Side-chain replacements in a minibinder against 2'-deoxynucleoside 5'-phosphate N-hydrolase 1

The binder covered a mostly helical surface of bacterial 2'-deoxynucleoside 5'-phosphate N-hydrolase 1, where glycines lay among hydrophobic side chains, bordered by serine-containing loops and a few charged residues. All structures and effects on binding reported here came from computation, not experiment.

Target sequence: MKIYIAHSRNFDFQKELYNPIKNSPIGKEHTFIFPHEESGESFGSKELFKKGCDLIIAEVSHPSTSLGIELGWADMLNVPIACIYRKNSKISGSLKAVTKTFLEYSDTEDLINKIGEAILKPF

Starting minibinder, 63 residues: SLAIIEKYYKKYSKYGDDPDLVLGLVFARVSEALRQENGMSEDEESLQKLFSEVVDFFEENWN

Predicted complex (target, then binder):
């Protein structure tokens, strides 16, 4: 599957999100797109979603306008969205307008389990 | 364009949430509506101008 990892830049996403995925079995079993690994903000994600992205996994614990833009485009283009969030995070209710799938994680191992769960969900 | 901004503002703001995320959702839907309806350019200058208009709307209407 081709999976886009949507998230804000307001946390250490390399350590907390990218590296755990890359070091896991699921990181080797699917094609993950890590949008902030090479460069900053990009409006090019809209074109990527048009070309065929199978799933968007959105880390929503750290809201931002750029995350909102990407999720708005994904919803408009009917790309499936699964939101993941850290235990005790305050989650924006507006996300209910773009997805029904919300998966809470408590630590790095649980993060990987919830990403695996999102990948297996029927959309 | 003000009517289109208001339409999507009402759609996403009713949950009483984080304004930063809602701003992004509104901007994304408004930009596509204007592209389809008015042929708005998707270049950086045009998008930045629209973004400023949406921000101004939020400053006047959020809480």

In the starting model, the binder's second helix ran along the target from Ser64 to Met76. Its first helix and the following loop met target Ser92 to Ala97, while binder Glu32 and Glu42 paired with target Lys46. Each mutant was made from, and compared with, the current lead, meaning the best design up to that point.

(1) A28Y/E32Y changed two residues of binder helix 2. Ala28 had packed against target Ile69, Gly72 and Trp73, and Glu32 had paired with target Lys46 and touched Met76. Predicted binding showed a large loss relative to the starting design, which was kept. The mutant could not be placed reliably on the target; crowding at position 28 and removal of the salt bridge were both plausible causes.

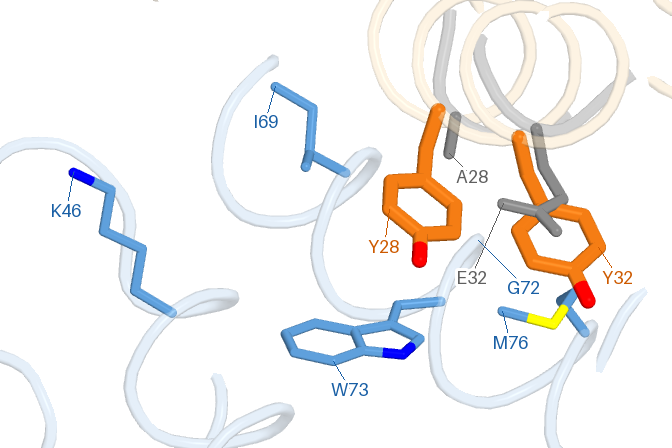
A28Y/E32Y, with old side chains in gray, new ones in orange, and target Lys46, Ile69, Gly72, Trp73 and Met76 in blue. These views use one predicted model apiece and draw its polar contacts as dashes; the text goes by what most predictions agree on, which may be fewer bonds.

(2) F27W enlarged a helix 2 aromatic residue that rested on target Ile69. This mutant was predicted to bind more tightly and became the current lead. Trp27 kept the Ile69 contact. Elsewhere, binder Lys11 and Tyr12 gained a salt bridge and a hydrogen bond, respectively, to target Asp75, and binder Leu25 gained a backbone hydrogen bond to target Gly68. The larger ring may have adjusted how the whole binder sat.

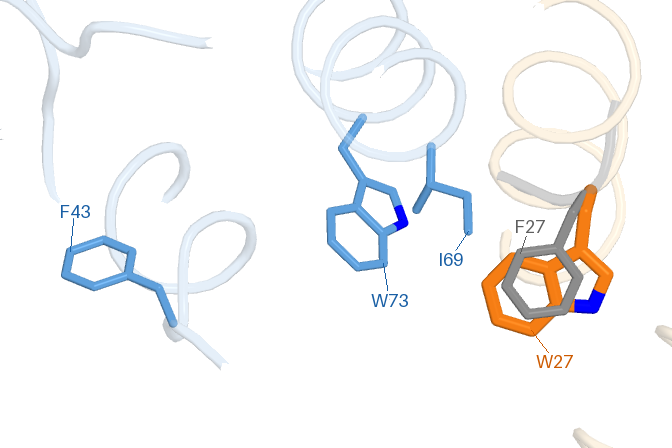
F27W with target Phe43, Ile69 and Trp73.

(3) L23F/A28V replaced helix 2 residues Leu23, which lay against target Thr65, and Ala28, which faced target Ile69, Gly72 and Trp73. The change sharply decreased predicted affinity. Val28 kept the same neighbours, but Phe23 only grazed Thr65, and binder Leu25 lost its backbone bond and Phe51 its Thr65 contact. Added bulk at either site may have held the helices apart.

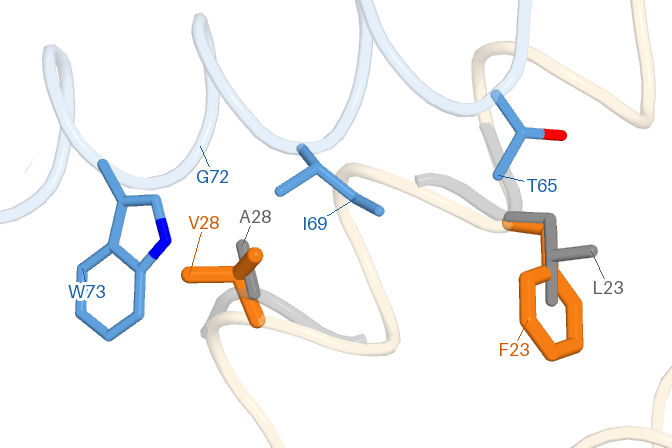
L23F/A28V with target Thr65, Ile69, Gly72 and Trp73.

(4) S13A removed a hydroxyl from helix 1, where Ser13 made marginal contact with target Ser94. Against the current lead, it was predicted to tie and was not retained. Ala13 was equally peripheral, suggesting that the hydroxyl contributed little.

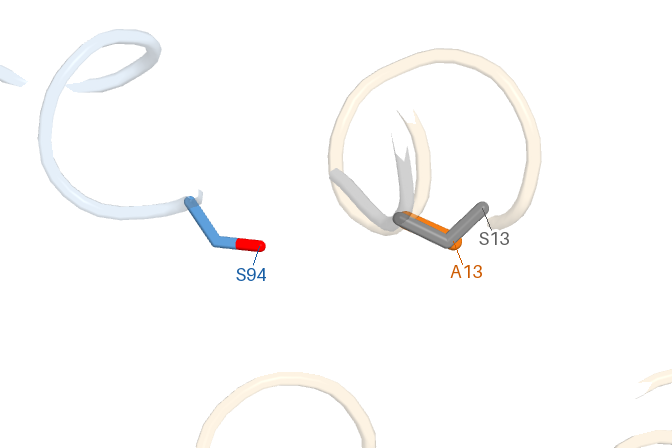
S13A beside target Ser94.

(5) G16S/G24V/A28V enlarged three small binder residues. Loop residue Gly16 had brushed target Ser94, Gly24 in helix 2 had lightly touched target Thr65, Gly68 and Ile69, and Ala28 had covered target Gly72. Computationally, the mutant bound far less favorably than the current lead. No dependable arrangement emerged, possibly because branched valines could not fit where the two helices approached closely.

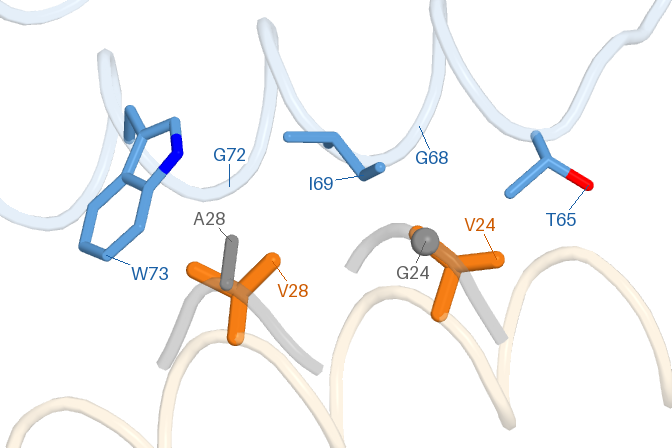
G24V/A28V with target Thr65, Gly68, Ile69, Gly72 and Trp73.

(6) K11E/V22L/R29E reversed the charges of binder Lys11 and Arg29, both paired with target Asp75, and enlarged Val22, which scarcely reached target Ser94. The predicted result was a loss of binding relative to the current lead. Glu11 made no stable contact, while Glu29 lay against target Gly72, Asp75 and Met76. Repulsion from Asp75 probably outweighed the packing gained elsewhere.

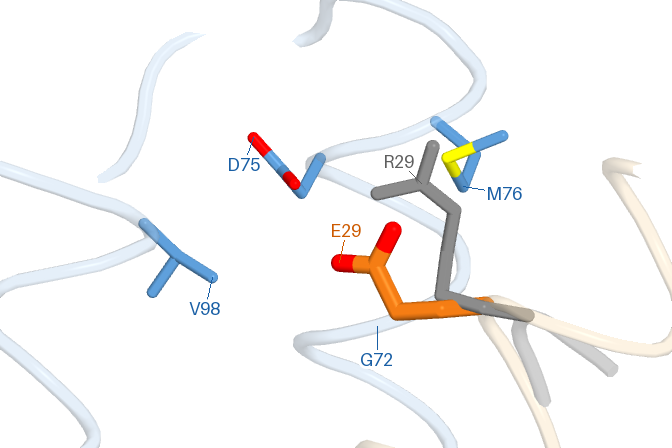
R29E with target Gly72, Asp75, Met76 and Val98.

(7) L21A/L25H replaced two helix 2 leucines. Leu21 had contacted target Leu67, Gly68 and Leu95, and Leu25 had contacted target Gly68 and Leu71. The mutant was predicted to bind much more loosely. Its position on the target was uncertain, but shortening one leucine and making the other polar may have left this hydrophobic patch poorly covered.

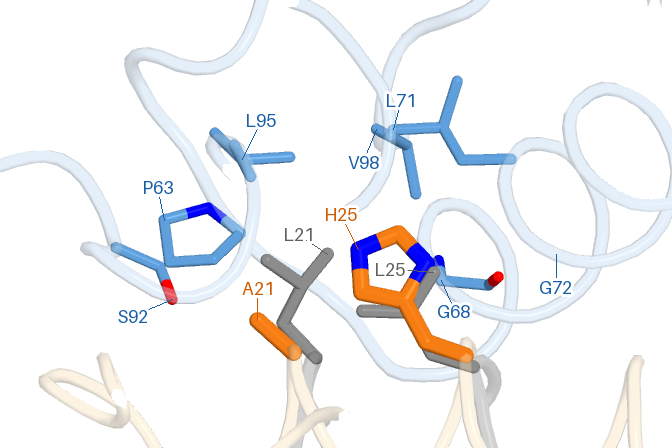
L21A/L25H laid onto the earlier design's pose, with target Gly68, Leu71 and Leu95.

(8) W27Y exchanged the binder's indole on target Ile69 for a phenol. The replacement decreased computed affinity. Tyr27 still reached Ile69, but binder Leu23 lost its packing against target Thr65. A smaller ring with a hydroxyl may have seated the helix less well, although the contacts gave no clear explanation.

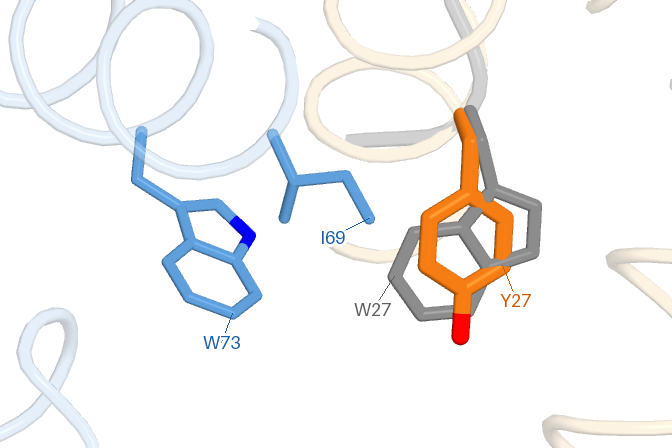
W27Y with target Ile69 and Trp73.

(9) S13L/L21Y/A28F enlarged binder Ser13, near target Ser94; Leu21, against target Leu67 and Leu95; and Ala28, over target Gly72. Against the current lead, it lost heavily on predicted binding. The complex could not be modelled with confidence. Either aromatic ring could have overfilled its site.

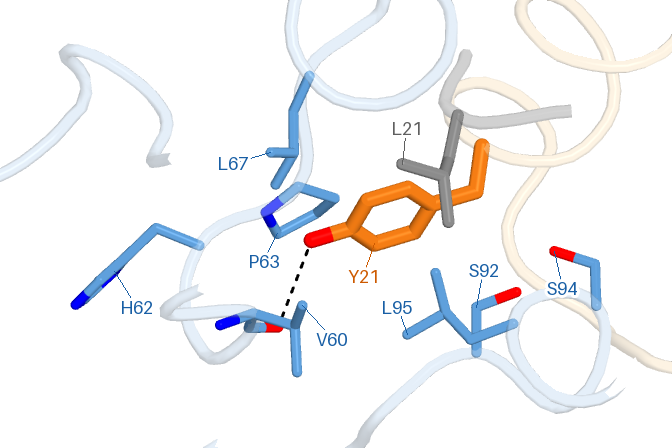
L21Y with target Pro63, Leu67, Ser92 and Leu95.

(10) L25Q/A28T/E32D altered successive turns of binder helix 2, which had contacted target Leu71, Gly72 and Lys46, respectively. In the calculation, the mutant compared very unfavorably with the current lead, and no reliable binding mode was found. Lost hydrophobic packing, branching at position 28 and a shorter reach toward Lys46 might each have contributed.

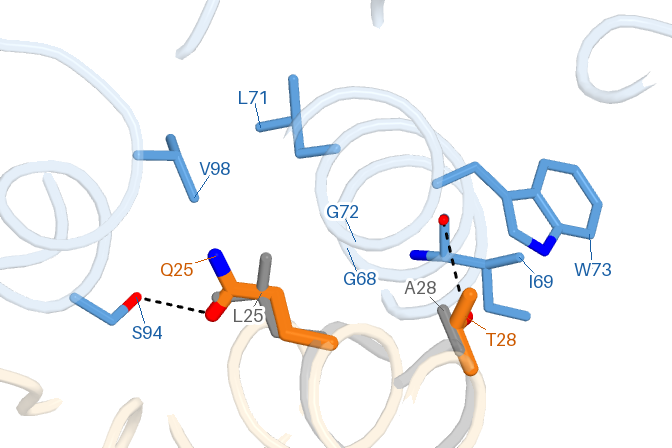
L25Q/A28T with target Gly68, Ile69, Leu71, Gly72 and Trp73.

(11) L21V/G24V shortened binder Leu21, which reached target Leu67 and Leu95, and added a side chain at Gly24, opposite target Gly68 and Ile69. Predicted binding fell far below that of the current lead. The mutant had no well-defined placement. It shared G24V with mutant 5, which suggested a lack of room at position 24, though neither mutant isolated that replacement.

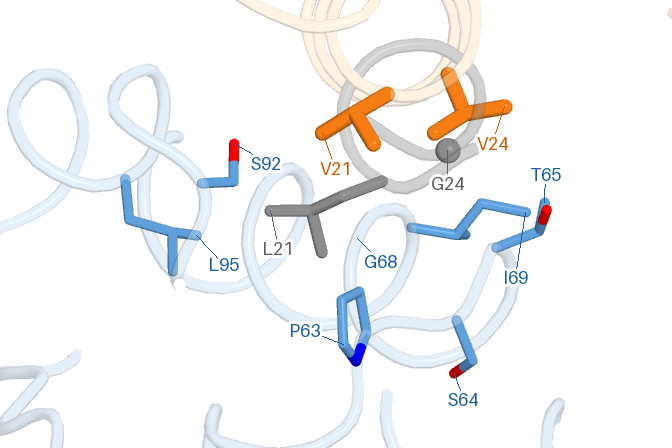
L21V/G24V with target Thr65, Gly68, Ile69 and Leu95.

(12) L21Q/R29I/E42Y replaced binder Leu21 on the target's leucine patch, Arg29 at target Asp75, and loop residue Glu42, by then only loosely touching target Lys46. This mutant was predicted to bind about as tightly as the current lead, which was kept. Gln21 turned to target Pro63 and Ser64, hydrogen bonding to the latter's backbone. Ile29 covered target Gly72 and Met76, and Tyr42 made no lasting contact. The new interactions may have offset the loss of bonds from binder Lys11, Tyr12 and Arg29 to Asp75.

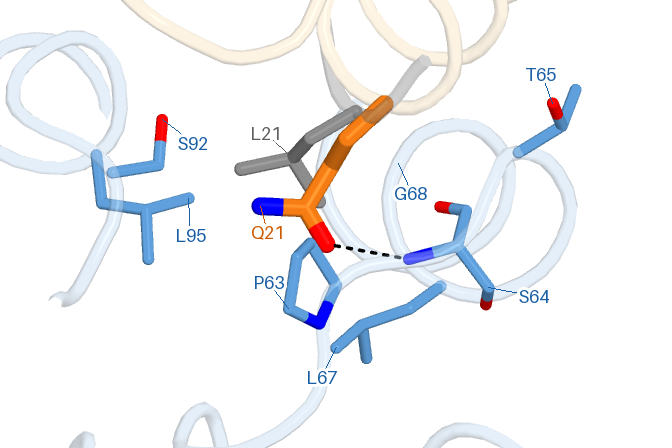
L21Q with target Pro63, Ser64, Leu67 and Leu95.

(13) Y15T/L23Q changed binder loop residue Tyr15, which lay on target Gly93, and Leu23, which lay on target Thr65. The change left predicted affinity essentially unaltered and was not carried forward. Thr15 lost steady contact and Gln23 only skimmed Thr65, but binder Lys14 now packed against Gly93, perhaps compensating for the missing ring.

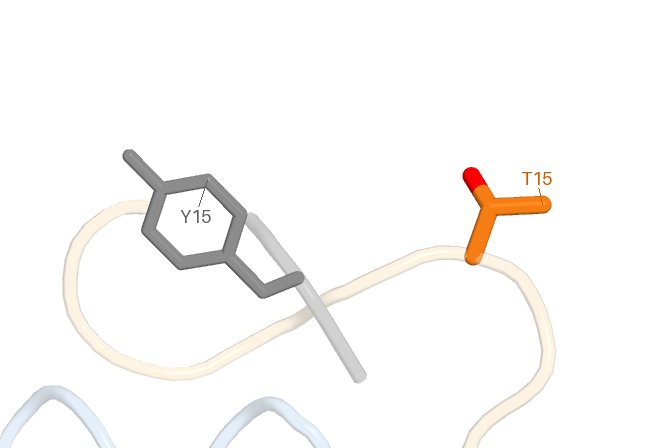
Y15T, with the old binder laid onto the new pose and no target residue near enough to draw.

(14) R29A/S31K/F51Y replaced binder Arg29, which met target Asp75 and Met76; Ser31, which had no stable partner; and Phe51 in helix 3, which touched target Thr65. The prediction was a near tie, and the current lead stood. Ala29 kept the Met76 contact and was joined there by binder Tyr8, while Lys31 grazed target Trp73 and Tyr51 disengaged. The Arg29 salt bridge again appeared dispensable.

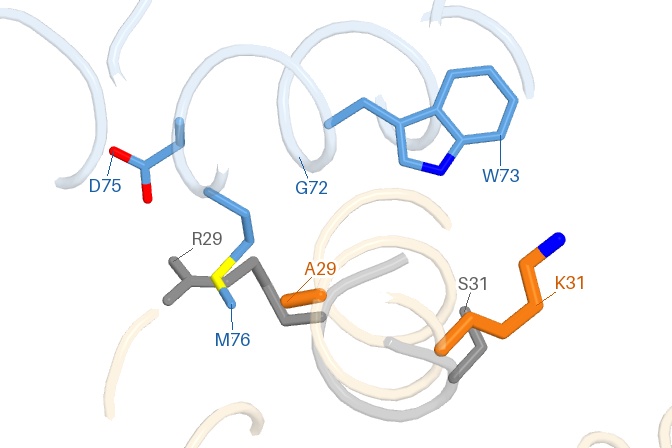
R29A/S31K with target Gly72, Trp73, Asp75 and Met76.

(15) R29Y alone replaced the binder arginine that paired with target Asp75 and leaned on Met76. Computationally, the mutant bound comparably to the current lead and was not adopted. Tyr29 packed against target Gly72 and Met76 and hydrogen bonded to Asp75 and the Met76 backbone. These contacts apparently balanced losses that included the salt bridges of binder Arg29 and Lys11.

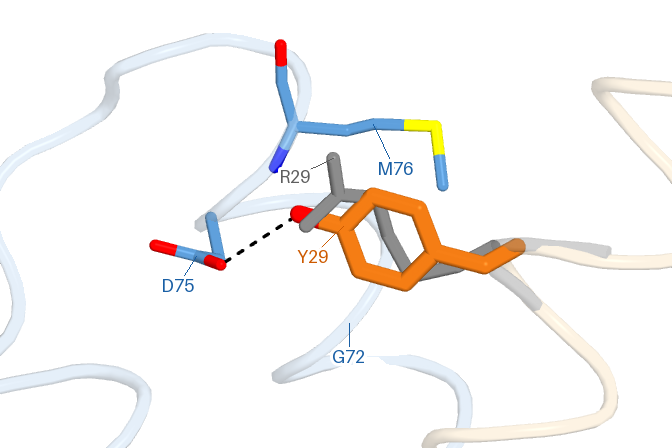
R29Y with target Gly72, Asp75 and Met76.

(16) A28G/D56S removed the binder methyl group facing target Ile69, Gly72 and Trp73, and replaced Asp56, a helix 3 residue without steady target contact. Predicted binding showed a large gain, and the mutant became the current lead. Gly28 itself hardly touched the target, but binder Gly24 gained a backbone hydrogen bond to target Ile69, Trp27 reached target Trp73, and Lys11 reached target Ala97. Glycine probably let the helices approach more closely, although a contribution from D56S was not excluded.

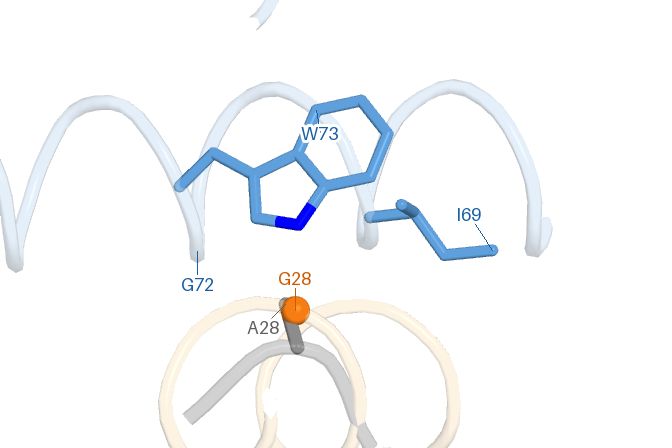
A28G with target Ile69, Gly72 and Trp73.

(17) R29Y/E32Y replaced the binder's salt-bridge partners for target Asp75 and Lys46 in helix 2; Glu32 now also packed against target Met76 and Leu77. The mutant was predicted to bind far more loosely. Both tyrosines still packed against the target, but both salt bridges vanished, as did the pairing of binder Glu42 with Lys46 and the contacts of binder Trp27 and Ser31 with target Trp73. E32Y was the likelier cause, since R29Y alone had been neutral, albeit in an earlier lead.

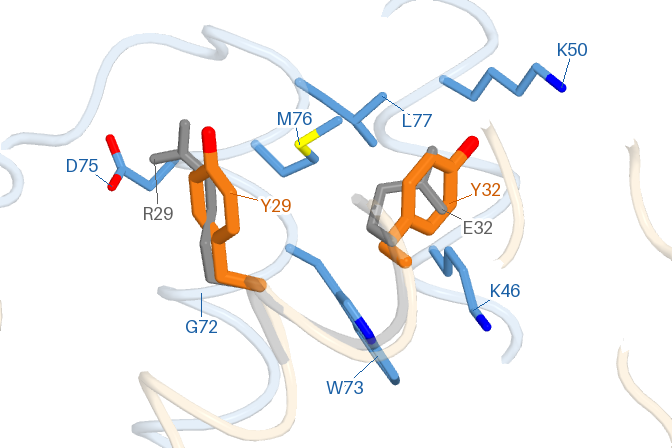
R29Y/E32Y with target Lys46, Trp73, Asp75, Met76 and Leu77.

(18) D18N/W27F/R29A changed binder loop residue Asp18, on target Pro63; Trp27, on target Ile69 and Trp73; and Arg29, on target Gly72, Asp75 and Met76. Together the replacements increased predicted affinity, and the mutant became the current lead. Asn18 kept Pro63, Phe27 kept only Ile69, and Ala29 kept only Met76, where binder Tyr8 gained contact and Ala33 lost it. These contacts did not explain the gain, particularly as tryptophan had earlier outperformed phenylalanine, and no single replacement could be credited.

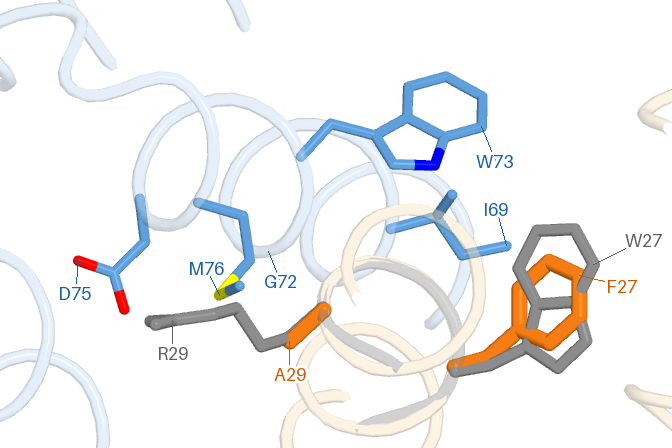
W27F/R29A with target Ile69, Gly72, Trp73, Asp75 and Met76.

(19) Y15W/E42Q changed two binder loop residues. Tyr15 had covered target Gly93 and Lys96, and Glu42 had paired with target Lys46 and Lys50 while lying near Glu47. The mutant roughly tied with the current lead on predicted binding and was not retained. Trp15 kept the same partners, and Gln42 hydrogen bonded to Lys46. Relief of repulsion from Glu47 may have offset the lost salt bridges.

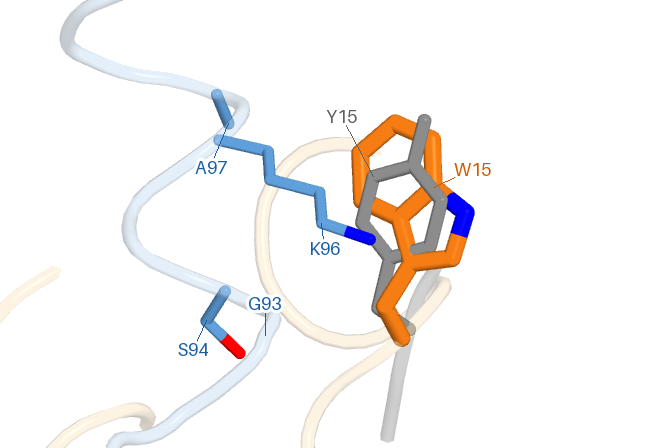
Y15W with target Gly93, Ser94, Lys96 and Ala97.

The best design overall was mutant 18, which was predicted to bind far better than the start and had a confidently modelled interface. It carried D18N/A28G/R29A/D56S, position 27 having returned to phenylalanine.

Final sequence: SLAIIEKYYKKYSKYGDNPDLVLGLVFGAVSEALRQENGMSEDEESLQKLFSEVVSFFEENWN

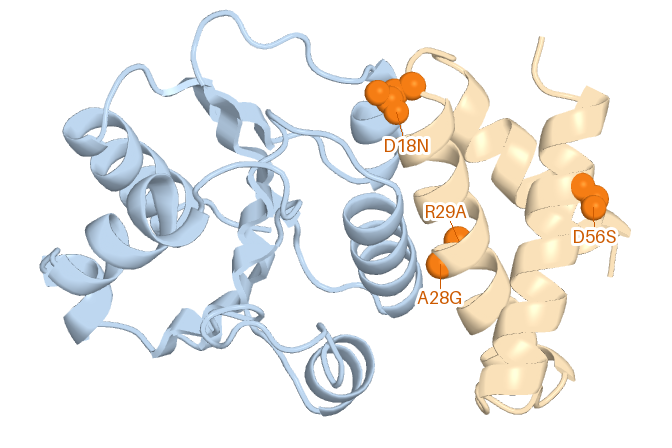
The final complex, with the target in pale blue, the binder in pale orange and side chains that differ from the start as orange spheres.

The predictions favored a binder helix lying close against the target helix that bears Gly68 and Gly72, with glycine at binder positions 24 and 28. Around these, binder Leu21 and Leu25 covered target Leu67, Leu71 and Leu95, although glutamine at 21 was tolerated in one combination. Phenylalanine or tryptophan at binder position 27 suited target Ile69, and binder Glu32 supplied both a charge for target Lys46 and packing against Met76 and Leu77. Binder Lys11 and Tyr12 engaged target Asp75, while position 29 accepted alanine, isoleucine or tyrosine in place of arginine. Binder positions 13, 15 and 42 also tolerated some change.

The predictions disfavored any enlargement at binder positions 24 or 28, polar residues at 25, replacement of Glu32, and acidic residues facing target Asp75, though each of these patterns came from mutants with several replacements. Tyrosine in place of tryptophan at 27 was unfavorable on its own. Overall, the modelled surface was best matched by minimal side chains at the centre, hydrophobic ones beside them and complementary charges at the edges.